# Fitting a nanobody to a DUF736 protein

A surface that mixes nonpolar side chains with acids, bases and exposed backbone poses a chemical problem: a binder must fit its contours while replacing the hydrogen bonds that displaced water once made. Here that surface belongs to a DUF736 domain-containing protein from Alphaproteobacteria, and the binder is a nanobody. All structures and outcomes below come from computational prediction of the interface, not from measurement.

Target sequence: MSTIGIFTANADGSFTGDIDTLALKLKKVQIRPVADKASDNHPDYRITCGKANLGAAWLKTSKEGKVYRSVRLDDPSFGRPIDAILIEMDKVETMIWSRSNGSRED

Starting nanobody: QVQLQESGGGLVQAGGSLRLSCAASGSITEPNAMTWYRQAPGKQREWVATMLSRGRTDYASSVEGRFTLSRDNAKNTVYLQMNSLKPEDTAVYYCNLNNTAGSYWGQGTQVTVSS

In silico complex, binder last:
Amino acid sequence: MSTIGIFTANADGSFTGDIDTLALKLKKVQIRPVADKASDNHPDYRITCGKANLGAAWLKTSKEGKVYRSVRLDDPSFGRPIDAILIEMDKVETMIWSRSNGSRED
Amino acid sequence: QVQLQESGGGLVQAGGSLRLSCAASGSITEPNAMTWYRQAPGKQREWVATMLSRGRTDYASSVEGRFTLSRDNAKNTVYLQMNSLKPEDTAVYYCNLNNTAGSYWGQGTQVTVSS
């Protein structure tokens, strides 16, 4: 598992931060709540950088009761989608990449 | 800023029922998660159940089938219906709201289940 970004949680319910991997250097990434939540399949957040749509996120609870966001980043320039989680670590919202669908416990 | 107030605790015989309420006020943004935790004296705080703002519910295995979450959106209130109570359910029950802006806690309500 690797840290790929650090985010600030904003009072309006959004997150703002940077994503920094070997190949992906994005500043001012925004994770914003979506207003229309018609079903569990619809994302809770939309993720953008400038005008580019980077993906989506979903509010989740682990089997031990930890609240986190499941993140999927997908852009035509990516070879494949990037799966991550957004979770508070040491009072900092941290985006963590994983090769498998795992939960992160606090 | 969010404020939470728990209510509905009390003393009940084993096998009985109680309904806890968690009323939220202030700037309640979505998406959020409203969670019940409990803590018995000398024990670590234990997760009980979570309702996501979209309505999905999750329960700890120790309470699944006995406890049920519901909500009244007009009152910004989540309820925990506790049935078939056991002495092991004796604890202070705390409500938590987690949203992007923060994590907020109530002061707790005592539940005591006698044998």
């Amino acid at each position: 598992m690797s840290t790929i970004g650090i985010f600030t949680a904003n009072a309006d319910g959004s997150f703002t931060g940077d994503i920094d991997t070997l190949a992906l250097k994005l500043k001012k990434v925004q994770i914003r709540p979506v207003a229309d939540k018609a079903s569990d399949n619809h994302p809770d957040y939309r993720i953008t950088c400038g005008k580019a749509n980077l993906g989506a996120a979903w509010l989740k609870t682990s089997k031990e009761g930890k609240v986190y966001r499941s993140v999927r980043l997908d852009d035509p320039s990516f070879g494949r989608p990037i799966d991550a989680i957004l979770i508070e670590m040491d009072k900092v919202e941290t985006m963590i990449w994983s090769r498998s669908n795992g939960s992160r416990e606090d | 800023q969010v404020q939470l107030q728990e209510s509905g605790g009390g003393l009940v015989q084993a096998g009985g029922s109680l309904r806890l309420s968690c009323a939220a006020s202030g700037s309640i943004t979505e998406p959020n998660a409203m969670t019940w935790y409990r803590q018995a004296p000398g024990k670590q705080r234990e997760w009980v159940a979570t309702m996501l703002s979209r309505g999905r519910t999750d329960y700890a295995s120790s309470v699944e089938g006995r406890f049920t979450l519901s909500r009244d959106n007009a009152k910004n209130t989540v309820y925990l219906q506790m049935n078939s109570l056991k002495p092991e359910d004796t604890a202070v029950y705390y409500c938590n709201l987690n949203n992007t802006a923060g994590s907020y806690w109530g002061q707790g309500t005592q539940v005591t289940v006698s044998s």

Numbering runs sequentially along each chain, without an antibody scheme. Every change is made in the nanobody, on the running best, which at first is the starting design.

## 1. N98Y and T100R

The sequence containing N98Y and T100R is predicted to bind the target more loosely. Both positions lie in CDR3, where Asn98 rests on target Val67. Thr100 fits against target Ala9, Gly13 and Phe15, and hydrogen-bonds to the Gly13 backbone and Tyr45. The candidate has no reliable pose. A long, charged arginine may not suit threonine's place, but the two changes cannot be separated.

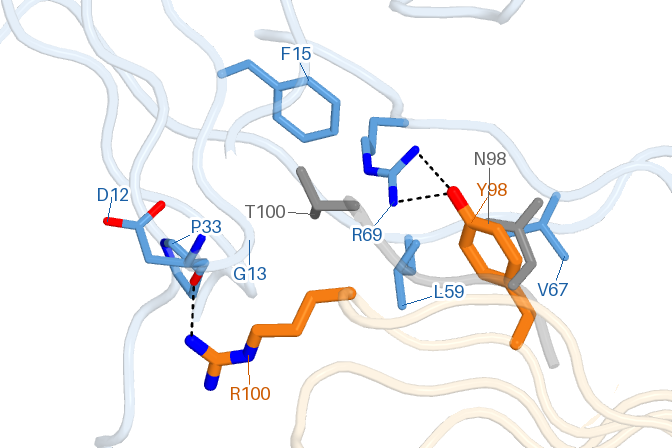
T100R and N98Y near target Gly13, Phe15 and Val67, with old side chains gray, new ones orange and target residues blue. In every panel, a dashed line is a polar contact in that particular model; a bond that most other predictions lack is treated as absent in the text.

## 2. R54K and A101W

Model output for R54K and A101W indicates impaired binding. Arg54, in CDR2, forms a salt bridge with target Asp44 and hydrogen-bonds to the backbone of Ser39, His42 and Pro43. Ala101, in CDR3, only grazes target Asn10 and Ala11. The candidate's placement is uncertain. Lysine keeps the charge but lacks arginine's broad fan of donors, which may matter, as may tryptophan's bulk.

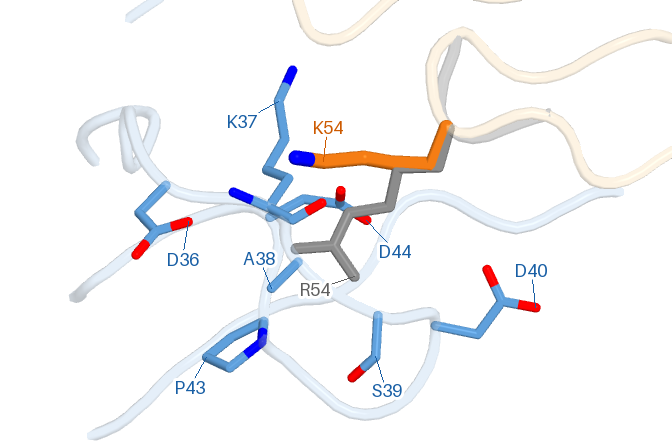
R54K, laid onto the earlier design's pose, near target Ser39, Pro43 and Asp44.

## 3. E30G and D58K

If E30G and D58K go ahead, the running best is expected to be outperformed as a binder. Glycine in CDR1 gives up the salt bridge from Glu30 to target Lys37. In CDR2, Asp58 hardly reaches target Thr61, whereas Lys58 hydrogen-bonds to its backbone. The longer, donating side chain plausibly helps, though neither change is tested alone. Both are carried forward.

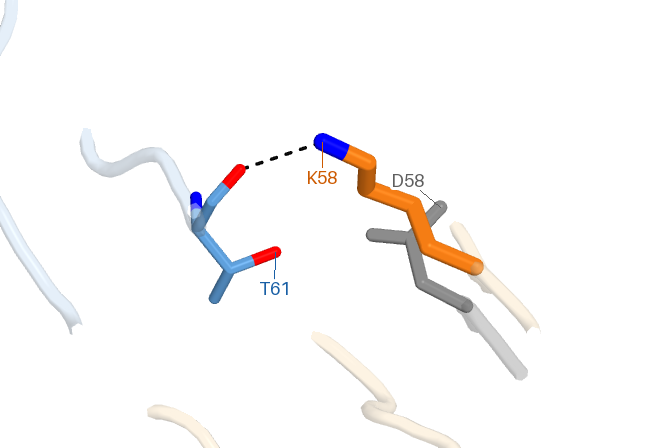
D58K beside target Thr61.

## 4. L52I and T100R

The computed result for L52I and T100R is much weaker binding. Leu52, in CDR2, lies against target Leu59, and Thr100 still occupies the patch around target Gly13. No dependable pose emerges. Arginine at 100 has now appeared in two losing candidates, which casts suspicion on it, although isoleucine's earlier branch could also spoil the leucine contact.

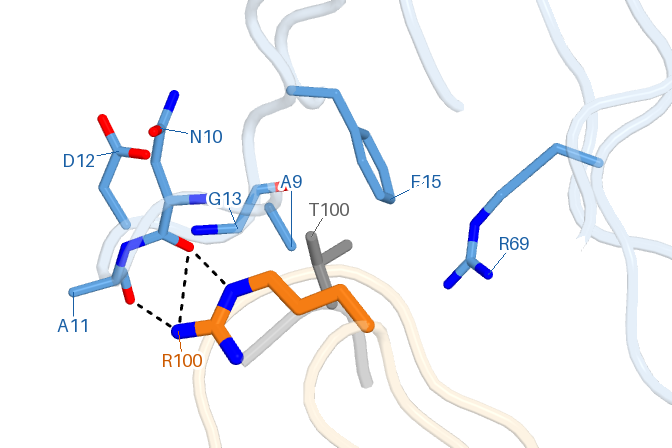
T100R near target Ala9, Gly13 and Phe15.

## 5. P31R and K58S

The sequence containing P31R and K58S is predicted to bind far more loosely. Pro31, in CDR1, nestles against target Pro33, Asp44 and Tyr45, while Lys58 bonds to the target's Thr61 backbone. The candidate cannot be placed with confidence. Arginine probably fits poorly where a compact ring sat, and serine may be too short to replace lysine.

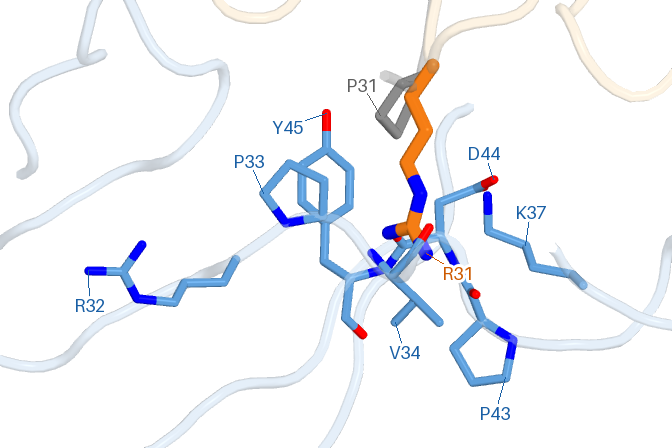
P31R, laid onto the earlier design's pose, near target Pro33, Asp44 and Tyr45.

## 6. N98Y and A101T

Model output for N98Y and A101T indicates greatly improved binding. Tyr98 keeps asparagine's contact with target Val67 and adds packing and a hydrogen bond with Arg69. Thr101 touches target Ala11, as alanine did. Elsewhere, nanobody Ala33 gains contact with target Val67, while framework Tyr37 loses a bond to the target's Gly65 backbone.

Tyrosine, offering both a ring and a hydroxyl, is the likelier contributor. Its presence here also points to T100R as the problem in candidate 1, though the background differs. Both changes join the running best.

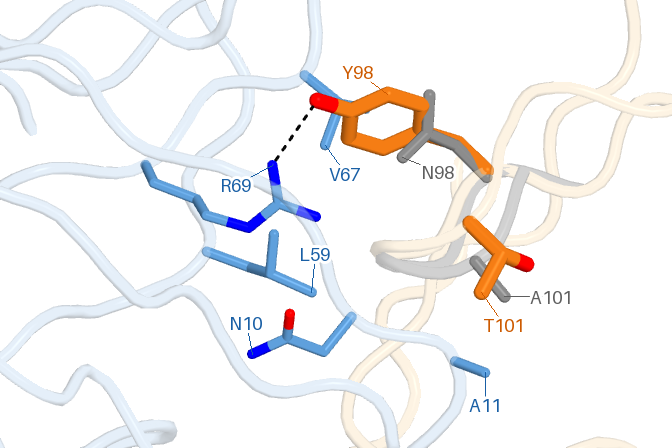
N98Y and A101T near target Ala11, Val67 and Arg69.

## 7. P31E and N99L

If P31E and N99L go ahead, the running best is expected to remain the better binder. Glu31 gains a salt bridge with target Lys37, but sits near the like charge of Asp44 and loses proline's contacts with Pro33 and Leu59. In CDR3, Asn99 brushes target Arg69, while Leu99 makes no lasting contact. Nanobody Thr100 also loses its hydrogen bonds. The new ion pair apparently cannot repay these costs.

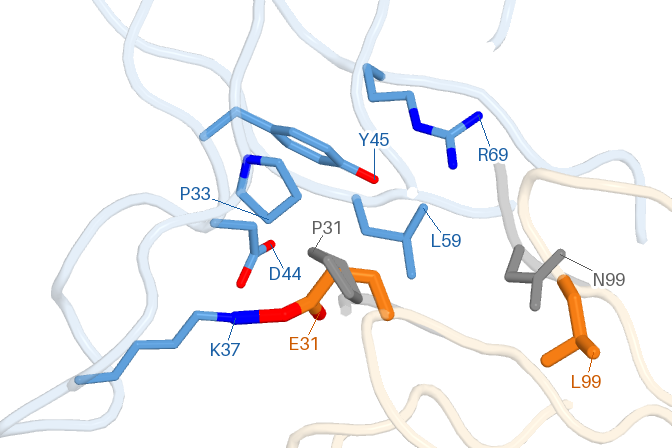
P31E and N99L near target Lys37, Asp44 and Arg69.

## 8. Y98Q and T100Y

Y98Q and T100Y give much weaker computed binding. Gln98 keeps target Val67 and bonds to the Gly65 backbone, but abandons Arg69. Tyr100 lies along target Asn10 to Gly13 and bonds to the Ala11 backbone, losing threonine's contacts with Ala9, Phe15 and Tyr45 and its bond to Gly13. The replacement contacts seem poor substitutes, perhaps because the ring cannot fit where threonine does.

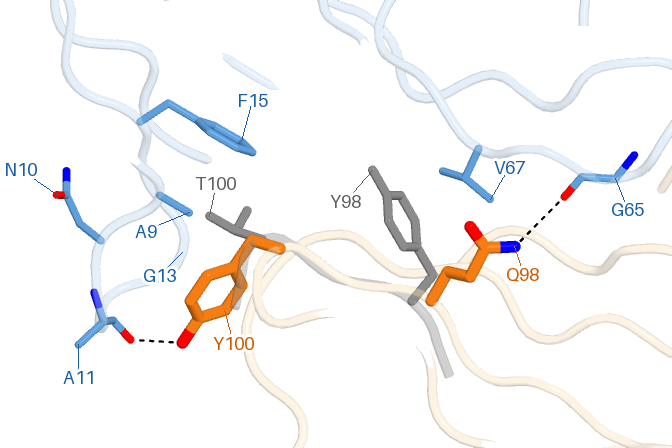
T100Y and Y98Q near target Ala11, Gly13, Gly65 and Val67.

## 9. Y98P and T101V

The sequence containing Y98P and T101V is predicted to bind much more loosely. Pro98 still touches target Val67 but has neither tyrosine's reach nor its hydroxyl, and the Arg69 contacts disappear. Val101 meets target Ala9 instead of Ala11, and nanobody Arg54 loses packing with target Asp40 and Asp44. Touching Val67 alone appears insufficient at position 98.

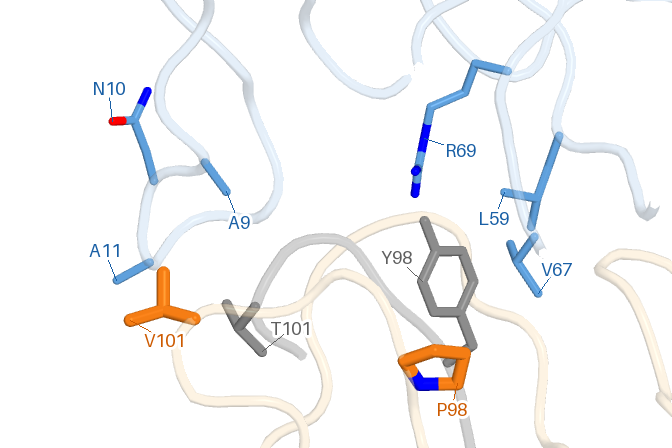
Y98P and T101V near target Ala9, Val67 and Arg69.

## 10. R54F and Y98W

Model output for R54F and Y98W indicates severely impaired binding, with no trustworthy pose. Phenylalanine can reproduce neither the salt bridge from Arg54 to target Asp44 nor its bonds to the backbone of Ser39, Asp40 and His42. Tryptophan stays aromatic, but is larger and lacks the hydroxyl that tyrosine offers target Arg69. Either change could be responsible.

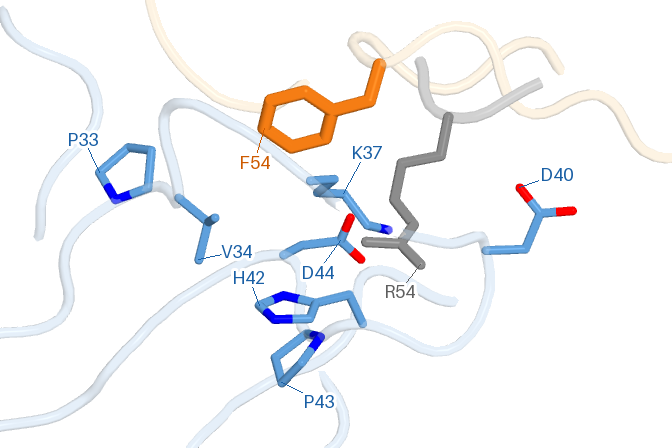
R54F near target Asp40, His42 and Asp44.

## 11. P31F and L52M

If P31F and L52M go ahead, the running best is expected to stay far ahead. Pro31 and Leu52 both touch target Leu59, with proline also meeting Pro33, Asp44 and Tyr45. The candidate's pose is unresolved. Since both replacements are nonpolar, shape or flexibility probably matters here beyond hydrophobicity.

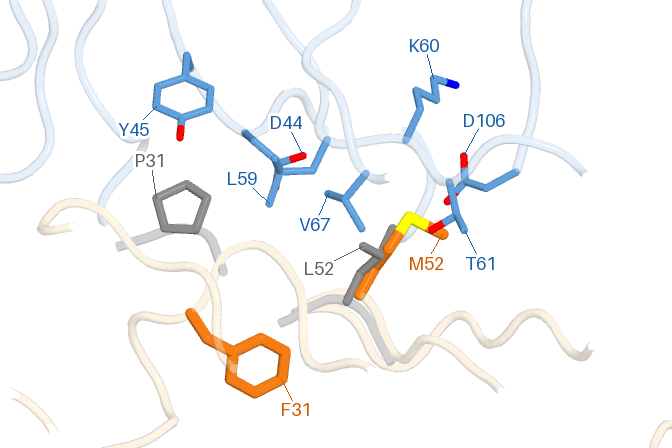
L52M and P31F, laid onto the earlier design's pose, near target Asp44, Tyr45 and Leu59.

## 12. A33R and T100I

Computed binding for A33R and T100I is much weaker, and no convincing pose is found. Ala33, in CDR1, presents only a methyl group to target Val67, so arginine may crowd that contact. Isoleucine keeps the branching of Thr100 but has no hydroxyl to offer near target Gly13 and Tyr45.

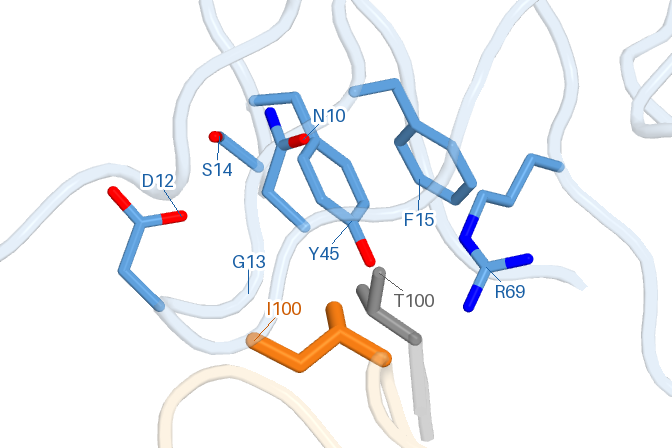
T100I, laid onto the earlier design's pose, near target Gly13, Phe15 and Tyr45.

## 13. N32V and N99D

The sequence containing N32V and N99D is predicted to bind about as tightly as the running best. Position 32, in CDR1, only skims target Leu59 with either side chain. Asp99 gains a hydrogen bond to target Arg69, but through its own backbone. Other gains and losses may cancel: nanobody Ser53 bonds to target Asp44, while Lys58 loses its bond to target Thr61. Neither change is kept.

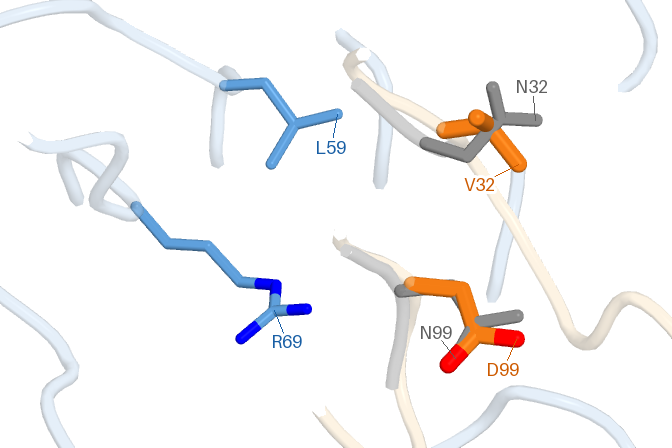
N99D and N32V near target Leu59 and Arg69.

## 14. L52N and T100K

Model output for L52N and T100K indicates sharply impaired binding. Asparagine puts a polar amide where Leu52 meets target Leu59, and lysine puts a long cation where Thr100 meets target Ala9, Gly13 and Phe15. Both plausibly mismatch largely nonpolar neighbours, but without a reliable pose this remains an inference.

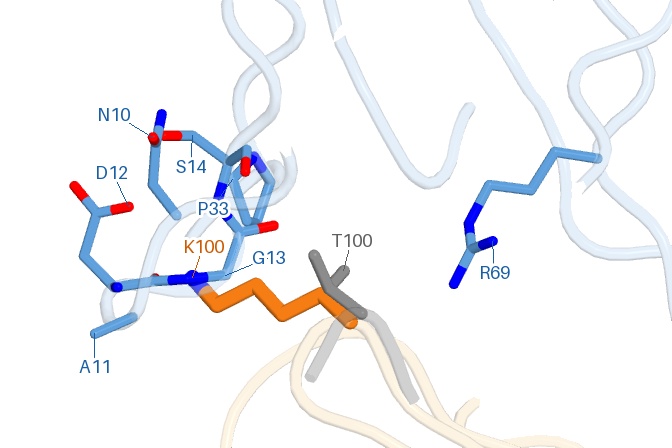
T100K, laid onto the earlier design's pose, near target Asn10, Asp12 and Gly13.

## 15. R54Y and R56F

If R54Y and R56F go ahead, the running best is expected to remain much the better binder. Tyr54 rests on target Lys37, without arginine's backbone bonds or its salt bridge to Asp44. Also in CDR2, Arg56 contacts target Asp106, whereas Phe56 merely grazes Thr61. Removing two positive charges beside acidic target residues probably explains much of the loss.

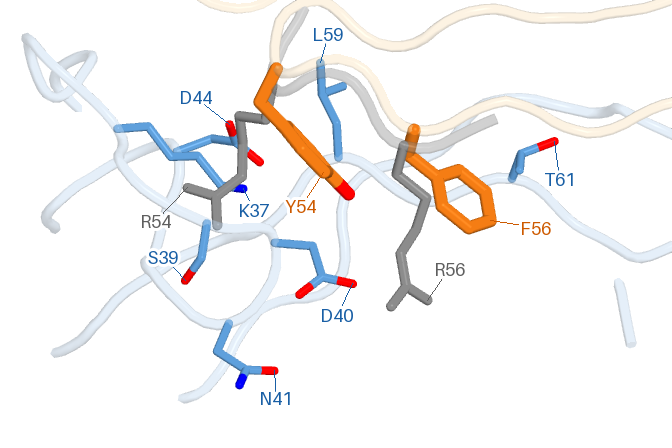
R54Y and R56F near target Lys37, Asp44 and Thr61.

## 16. R56K and S103H

R56K and S103H give tighter computed binding. Lys56 keeps the charge and the contact with target Asp106, and adds a hydrogen bond to its backbone. In CDR3, Ser103 has no stable partner, but His103 reaches target Glu88. Nanobody Tyr98 also bonds to target Glu93, although Thr100 loses its bond to target Tyr45. Supplying donors to acidic residues plausibly helps, but the credit cannot be divided. Both changes are carried forward.

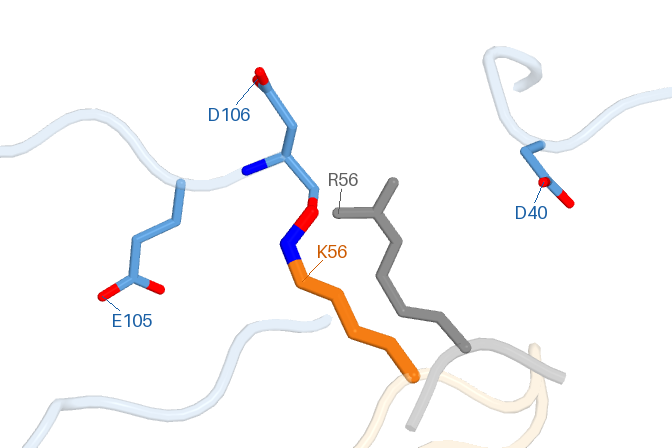
R56K near target Asp40, Glu105 and Asp106.

## 17. L52N and T100V

The sequence containing L52N and T100V is predicted to bind far more loosely. Asn52 trades leucine's packing on target Leu59 and Lys60 for a bond to the Leu59 backbone. Val100, nearly threonine's shape, keeps the contacts with target Ala9, Gly13 and Phe15 but loses the Gly13 hydrogen bond. Nanobody His103 also loses its bond to target Glu88. The threonine hydroxyl may therefore matter, though L52N could account for the decline.

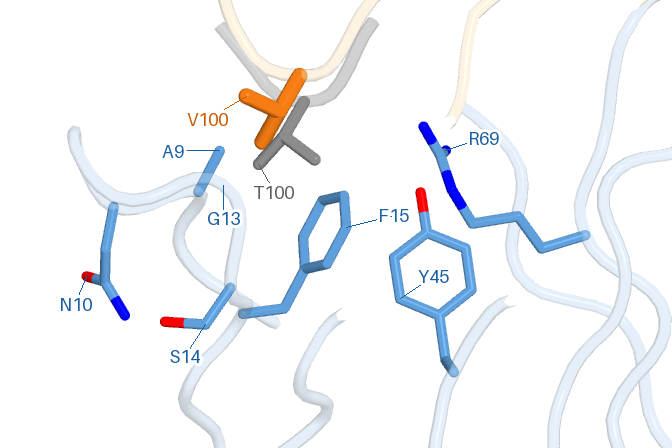
T100V near target Ala9, Gly13 and Phe15.

## What the predictions favor

The overall best is candidate 16, carrying E30G, R56K, D58K, N98Y, A101T and S103H. It has a confidently modelled interface and is predicted to bind far better than the starting design.

Final nanobody: QVQLQESGGGLVQAGGSLRLSCAASGSITGPNAMTWYRQAPGKQREWVATMLSRGKTKYASSVEGRFTLSRDNAKNTVYLQMNSLKPEDTAVYYCNLYNTTGHYWGQGTQVTVSS

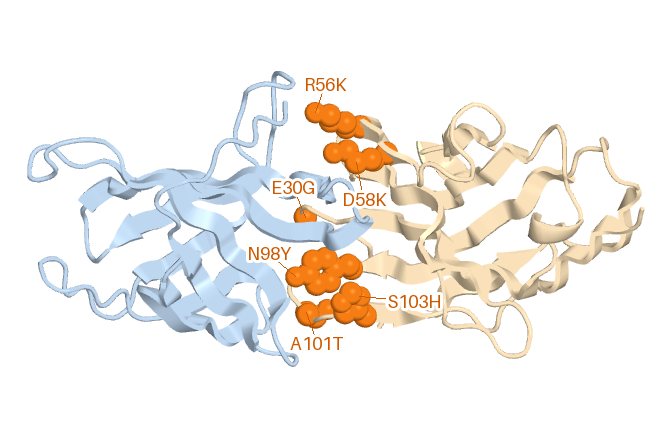
The whole final complex, with the target pale blue, the nanobody pale orange and side chains that differ from the start as orange spheres.

Because changes come in pairs, each preference is an inference. The predictions favor closely fitted side chains at the nonpolar contacts: Pro31 against target Pro33 and Tyr45, Ala33 against target Val67, and Leu52 against target Leu59. In CDR3, they favor small, hydroxyl-bearing Thr100 at target Gly13 and Phe15, and Tyr98 spanning target Val67 and Arg69 while bonding to Glu93.

At the acidic residues, they favor donors, mostly positively charged. Arg54 pairs with target Asp44 and the nearby loop backbone, Lys56 meets target Asp106, Lys58 bonds to target Thr61 and pairs with Glu105, and His103 reaches target Glu88. Positions 32 and 99 appear more tolerant.

The predictions argue against bulk or charge at 31, 33 and 100, aromatic rings in place of the CDR2 cations, and giving up Tyr98. Even conservative replacements of Leu52, Arg54 and Thr100 appear only in candidates with weaker predicted binding, suggesting that this target wants the particular shape and bonding groups of each.